The starting design is a 65-residue minibinder with an N-terminal loop and three helices, set against a Phage-Barnase-EndoU-ColicinE5/D-RelE like nuclease 3 domain-containing protein. Every structure and binding effect described here comes from computation, not measurement.

Target sequence: MERENLKEKIRYTKTGKRIETYEFEGRLHQKIILEKEQFYNHIEAKHPEITLEIIEEVLEDPDHVTKQSKSRKEHYYQKQIENMNYFIVVSDYRNIKNYRFIQTAFSINNLDFLKEKNIHYRYSKKK

Starting binder: NDDDFGNLDDEELERIRRRVNRREGRRWRRLAKKYKSEDALDKYLSFLFDDELEEALAEFAALGF

Predicted complex (target, then binder):
């Protein structure tokens, strides 16, 4: 059962290319765009455990939202679900304020690689 | 119809994605090499476009992955 009808929007490029998108609201960002091509041909193809439902859940109710350093713009929304740590990498559109897009997504069961001293926490859910 | 993005600039979008690949993916590429980690390699590849994968896979095959 789908949790909800996802918000979809058809967008066009300056040359008229049609781009189909999903739209999400995240804990820290009001509008996060996922191109359907990026999801089906990249994210799902490489990481079949990543579903639209998981993306929605991690963006709306993350355990943490981090950046690889204070100076980076990319946000890693992360949440542990049933012993798997999910990450949704959100980048910005430079020319459009308050809009972000999903760059990639993946899961990790071992967090040792994430023990980097420069990780900047933007949000952490209270227990 | 309210289009919050207006018309998208394809070249700008591709430029941004490739820049992010280089910037955010570089750490995972370094970790994959340092620790010979397939998990870190998978994360690096998650940032790459299809046309970047052949070169990346050849690079890591030469390192014994």
């Amino acid at each position: 059962m789908e949790r909800e009808n996802l918000k979809e929007k058809i967008r066009y490029t300056k040359t008229g290319k049609r781009i189909e998108t999903y739209e999400f609201e995240g804990r820290l960002h009001q509008k996060i765009i996922l191109e359907k091509e990026q999801f089906y041909n990249h994210i799902e193809a490489k990481h079949p455990e990543i579903t639209l439902e998981i993306i929605e859940e991690v963006l709306e109710d993350p355990d943490h939202v981090t950046k690889q350093s204070k100076s980076r713009k990319e946000h890693y929304y992360q949440k542990q679900i049933e012993n798997m740590n999910y990450f949704i990498v959100v980048s910005d559109y430079r020319n459009i304020k308050n809009y972000r897009f999903i760059q990639t997504a993946f899961s990790i069961n071992n967090l040792d690689f994430l023990k980097e001293k420069n990780i900047h926490y933007r949000y952490s859910k209270k227990k | 119809n309210d289009d919050d993005f207006g018309n998208l600039d394809d070249e700008e979008l591709e430029r941004i994605r490739r820049r992010v690949n280089r910037r955010e993916g570089r750490r995972w590429r370094r970790l994959a090499k340092k620790y010979k980690s397939e998990d870190a390699l998978d994360k690096y590849l998650s940032f790459l476009f299809d046309d970047e994968l052949e070169e990346a896979l050849a690079e890591f095959a030469a390192l014994g992955f």

The binder's opening loop runs alongside target K9, R11 and K14. Helix 1 stretches from target T13, past Y93 and Q103, to F113 and E116. Helix 2 meets strand residues around target F106, and helix 3 touches target K46. This design is the first lead, and each mutant is built on the current lead and compared with it.

## Mutant S37F

S37F is predicted to disfavor complex formation strongly. Binder S37 lies in the loop between helices 1 and 2, resting against target F113. With phenylalanine there, the binder cannot be placed reliably, so its new contacts are unknown. The turn may lack room for a second aromatic ring.

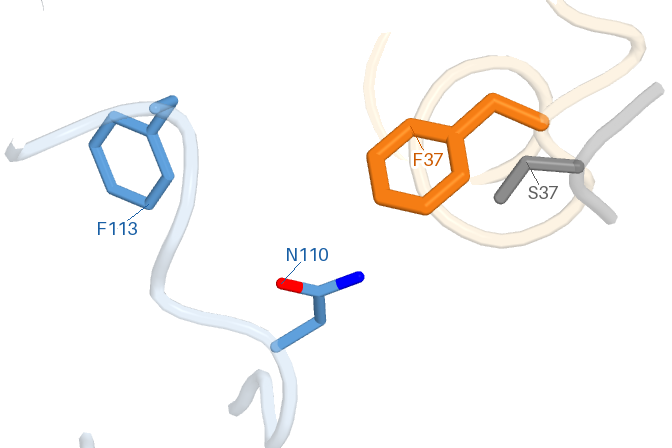
S37F beside target N110 and F113, with the old side chain gray, the new one orange and target residues blue. In every panel, a dashed line is a polar contact in that particular model; the text counts only contacts that most of the models share.

## Mutant S37V

Set against the current lead, S37V is expected to bind more weakly. Serine's contact with target F113 again gives way to an uncertain pose. Valine costs less than phenylalanine, which fits a size limit, although the loop may also prefer serine's polarity.

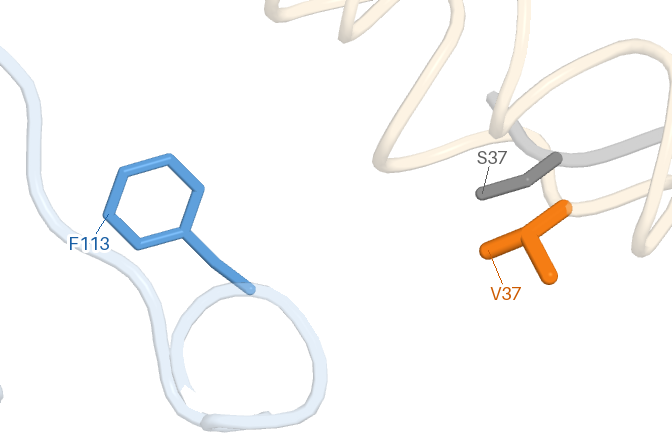
S37V beside target F113.

## Mutant Y35V

Y35V produces modelled binding about equivalent to the current lead's. The helix 1 tyrosine only grazes target F113, and valine makes no lasting contact, so there seems little to lose. Binder L8 and E12 gain packing on target Y93, and E12 also on target R94, without net benefit. Tyrosine stays.

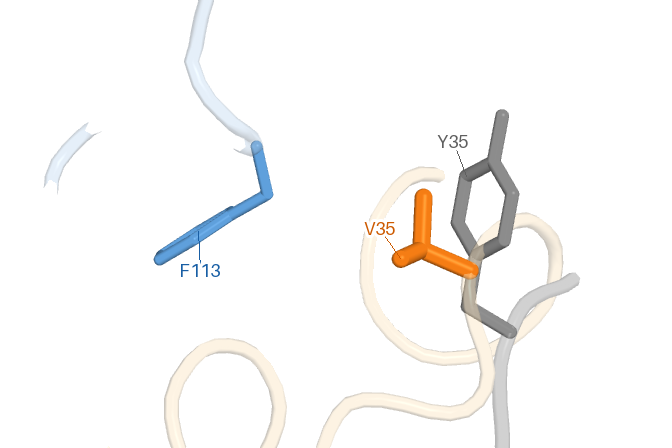
Y35V near target F113.

## Mutant D4E

With D4E, predicted binding holds steady. The loop aspartate brushes target R11, I96 and Y99, while the longer glutamate settles against I96 and binder E12 picks up target Y93. The charge is conserved and the extra packing apparently adds little, so the mutation is not kept.

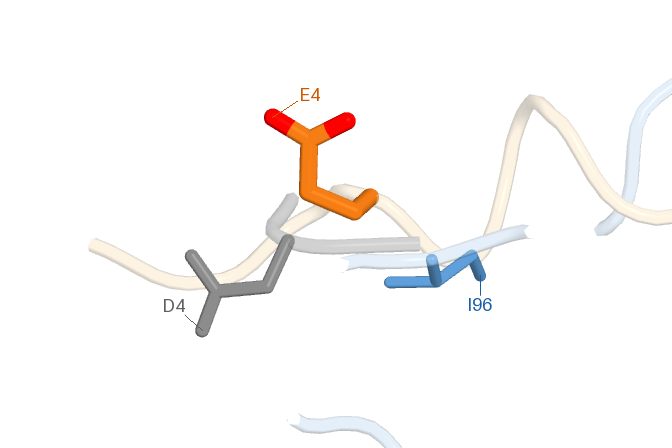
D4E near target I96, with the old binder overlaid on the new pose.

## Mutant L8M

After L8M, the binder is expected to bind much as before. Both residues hydrogen-bond from the loop's backbone to that of target K14, a link that needs no particular side chain. Methionine adds packing on target Y93 and I96. Elsewhere, binder W28 gains a hydrogen bond to target Y76 and binder L53 leaves target K46. These changes may offset one another, and leucine remains.

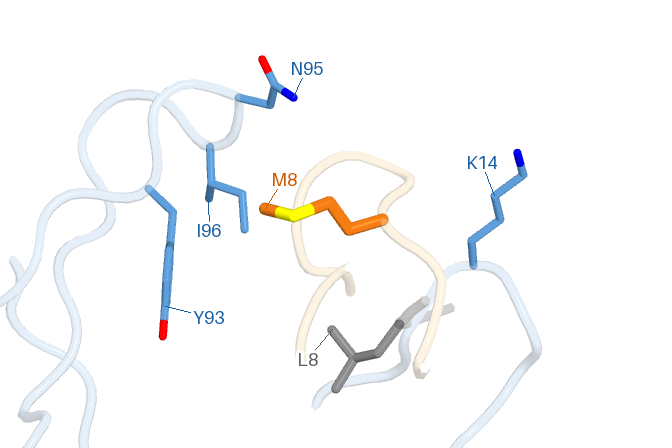
L8M among target K14, Y93, N95 and I96, with the old binder overlaid on the new pose.

## Mutant R17L

R17L is computed to reduce affinity. From helix 1, the arginine forms a salt bridge with target E35, lies against target F101 and hydrogen-bonds through its backbone to target Q103. The mutant has no dependable pose. Leucine offers hydrocarbon but lacks arginine's reach and charge, a plausible source of the loss.

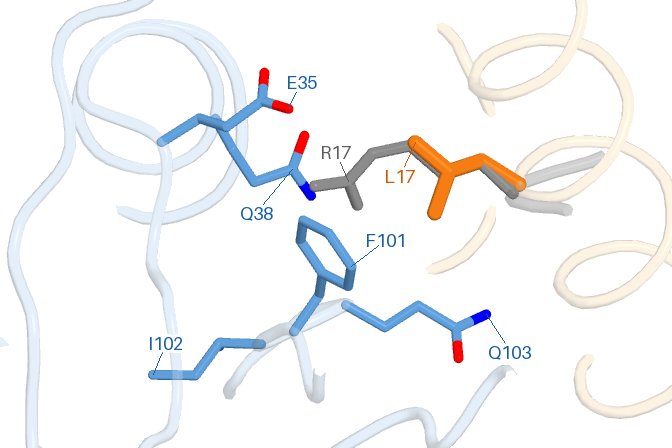
R17L among target E35, Q38, F101, I102 and Q103.

## Mutant F47L

F47L disfavors complex formation in the prediction. This helix 2 phenylalanine nestles among target Y76, V89, T104 and F106, whereas the leucine mutant's placement is uncertain. Since leucine is also hydrophobic, the patch probably rewards the size and flat face of a ring.

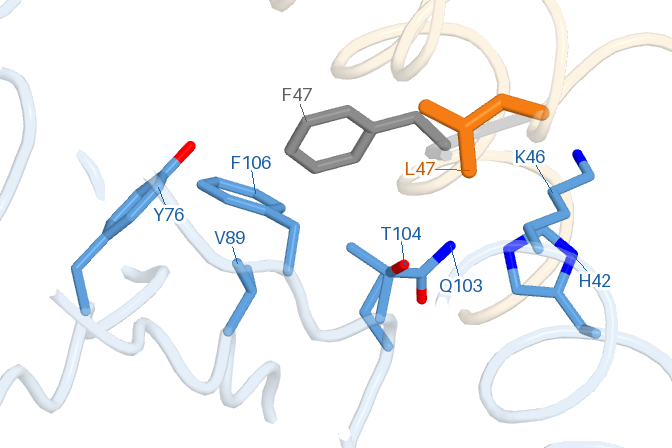
F47L overlaid on the earlier pose, with target residues including Y76, V89, T104 and F106.

## Mutant V20Y

Against the current lead, V20Y is predicted to bind more tightly. The helix 1 valine touches target E74 and Q103. Tyrosine keeps both, extends to target V89 and T104, and hydrogen-bonds to target Y76. A large ring with a polar tip seems well matched to this partly polar strand surface.

Other contacts adjust. Binder E24 gives up target R72 and its like-charged neighbor, target E74, and hydrogen-bonds to target Q68. Binder L13 and D39 gain packing on target F101 and I108, respectively. V20Y is carried forward as the current lead.

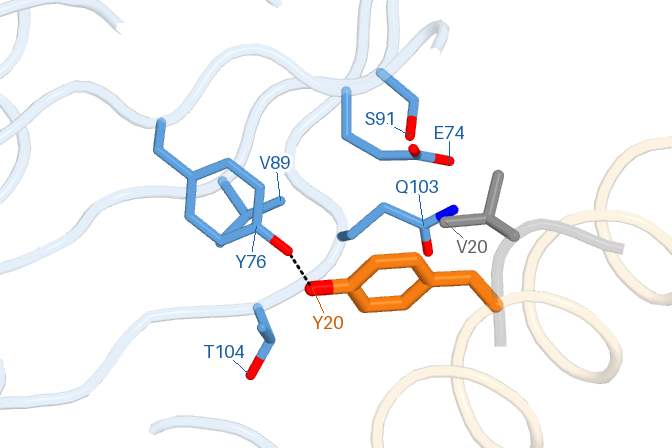
V20Y among target E74, Y76, V89, S91, Q103 and T104.

## Mutant D2E

D2E yields computed binding on a par with the V20Y lead. There, binder D2 in the opening loop makes a backbone hydrogen bond to target K31, while glutamate finds no steady partner. A bond so near the chain end may be worth little. The lead is unchanged.

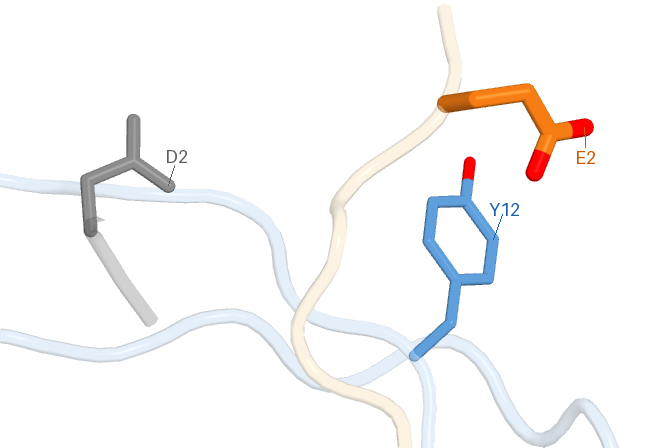
D2E near target Y12, with the old binder overlaid on the new pose.

## Mutant D9T

With D9T, modelled binding drops sharply. Binder D9, just before helix 1, lies against target K14 and forms a salt bridge with it. Neutral threonine holds no contact, and the pose shifts. Binder F5 moves from target I33 to I19, binder L13 leaves target F101, and binder Y20 loses its hydrogen bond to target Y76. The charge pair may therefore help position the whole helix.

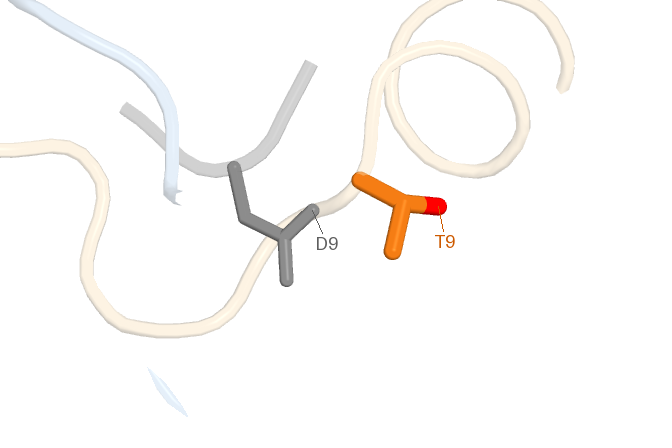
D9T with the old binder overlaid on the new pose and no target residue close enough to draw.

## Mutant R17M

After R17M, the binder is predicted to bind far more loosely. In the current lead, this helix 1 arginine contacts target Q38 and F101 and hydrogen-bonds to the backbone of target I102. Methionine retains the packing and adds target Q103, while binder F47 gains target T104, but the hydrogen bond disappears. Together with R17L, this suggests that nonpolar contact cannot replace arginine's charged, hydrogen-bonding tip.

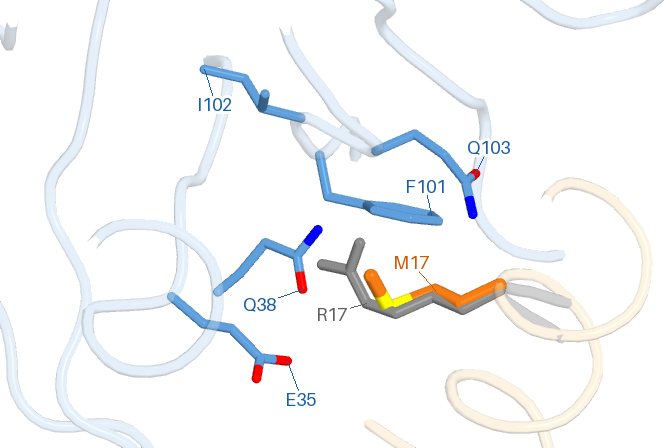
R17M among target E35, Q38, F101, I102 and Q103.

## Mutant N7F

N7F is computed to be roughly neutral for affinity. The loop asparagine skims target Y12 and K14. Phenylalanine lies across target Y12, T13 and K14, and its backbone hydrogen-bonds to target R94. Binder L8 gains target I19, while binder D39 loses a hydrogen bond to the backbone of target N109. The contacts do not explain why the added packing earns nothing, and asparagine stays.

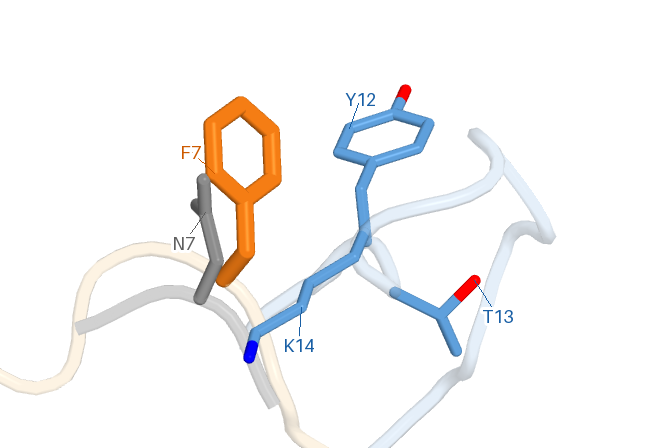
N7F beside target Y12, T13 and K14.

## Mutant F5D

F5D is expected to leave complex formation essentially unaffected. The loop phenylalanine rests on target I33 and Y99, whereas aspartate has no persistent contact. Binder E12 gains packing on target R94. Tolerance of so drastic a substitution suggests that this ring contributes little in the current lead, which is retained.

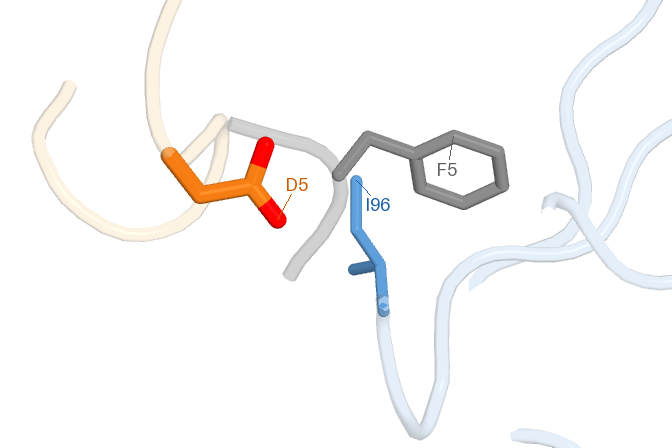
F5D near target I96, with the old binder overlaid on the new pose.

## Mutant D3E

D3E and the current lead are predicted to bind about equally. The loop aspartate forms salt bridges with target K9 and R11, and glutamate sustains neither. Charge pairs on a mobile terminus compete with water, which may explain the lack of a penalty. The mutation is not kept.

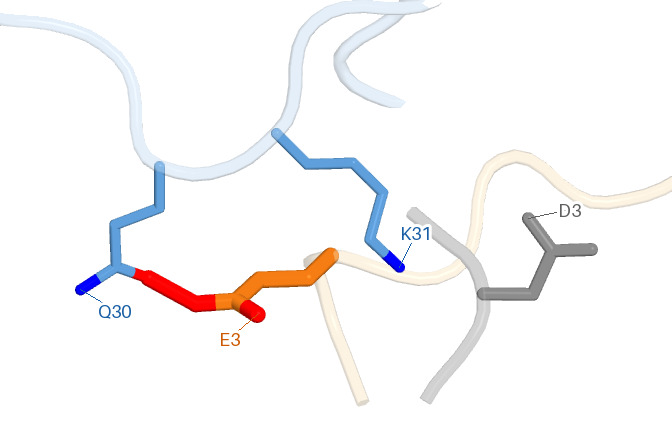
D3E near target Q30 and K31, with the old binder overlaid on the new pose.

## Mutant E24V

E24V produces much looser modelled binding. In the current lead, this helix 1 glutamate hydrogen-bonds to target Q68 and Y76. No reliable pose emerges with valine. Its short, nonpolar side chain cannot make those bonds, and its branching suits helices poorly, so either effect could contribute.

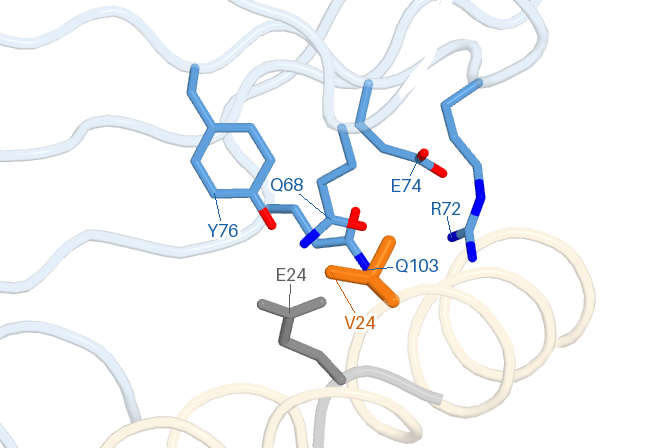
E24V among target Q68, R72, E74, Y76 and Q103.

## Mutant K43A

With K43A, predicted binding rises sharply. The helix 2 lysine lies against target F106 and I108 and hydrogen-bonds to the backbone of target S107. Alanine keeps only the F106 contact, and the binder resettles. Binder F5 trades target I33 for I19 and F101, binder R17 gains target Y93, and binder D9 loses its packing and salt bridge with target K14.

A small, helix-favoring residue may seat better on this hydrophobic surface than a long, charged one, though the local contacts alone do not explain the gain. K43A is carried forward.

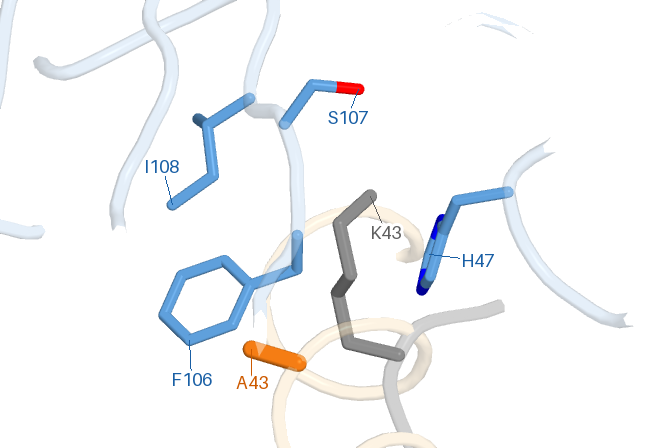
K43A among target H47, F106, S107 and I108.

## What the target favors

The best design in the series is V20Y+K43A, with a confidently modelled interface and far better predicted binding than the start.

Final binder: NDDDFGNLDDEELERIRRRYNRREGRRWRRLAKKYKSEDALDAYLSFLFDDELEEALAEFAALGF

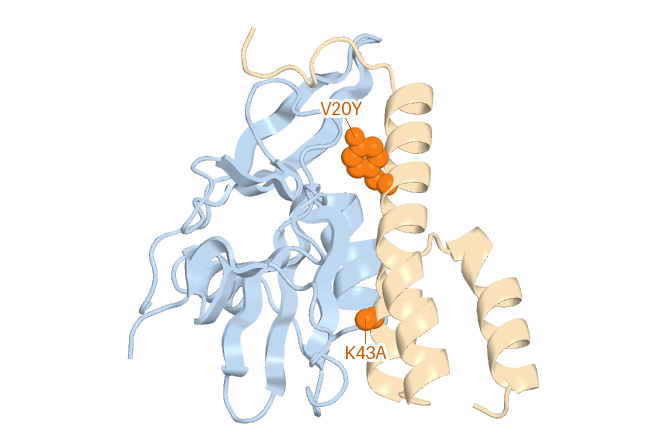
The whole final complex, with the target pale blue, the binder pale orange and the V20Y+K43A side chains as orange spheres.

The predictions favor an interface carried by helices 1 and 2. On helix 1, they prefer tyrosine to valine at position 20. In the final pose its ring lies against target Y93 and R94, so its partners depend on how the binder sits. They also favor long, charged side chains at binder R17 and E24, which finish paired with target E35 and R72, respectively. On helix 2, they favor a small alanine at position 43 against target F106, and an aromatic F47 on the patch formed by target Y76, V89, T104 and F106.

In the loops, the preferred residues are a small serine at binder position 37 and aspartate at position 9. The final design lacks the D9 salt bridge, so that aspartate may also matter for another reason, such as capping helix 1. The mutations tested at binder positions 2, 3, 4, 5, 7, 8 and 35 make little predicted difference, even when contacts appear or vanish. The changes to avoid, by these predictions, are nonpolar replacements at 17 or 24, hydrophobic bulk at 37, threonine at 9, loss of the ring at 47 and a return to lysine at 43.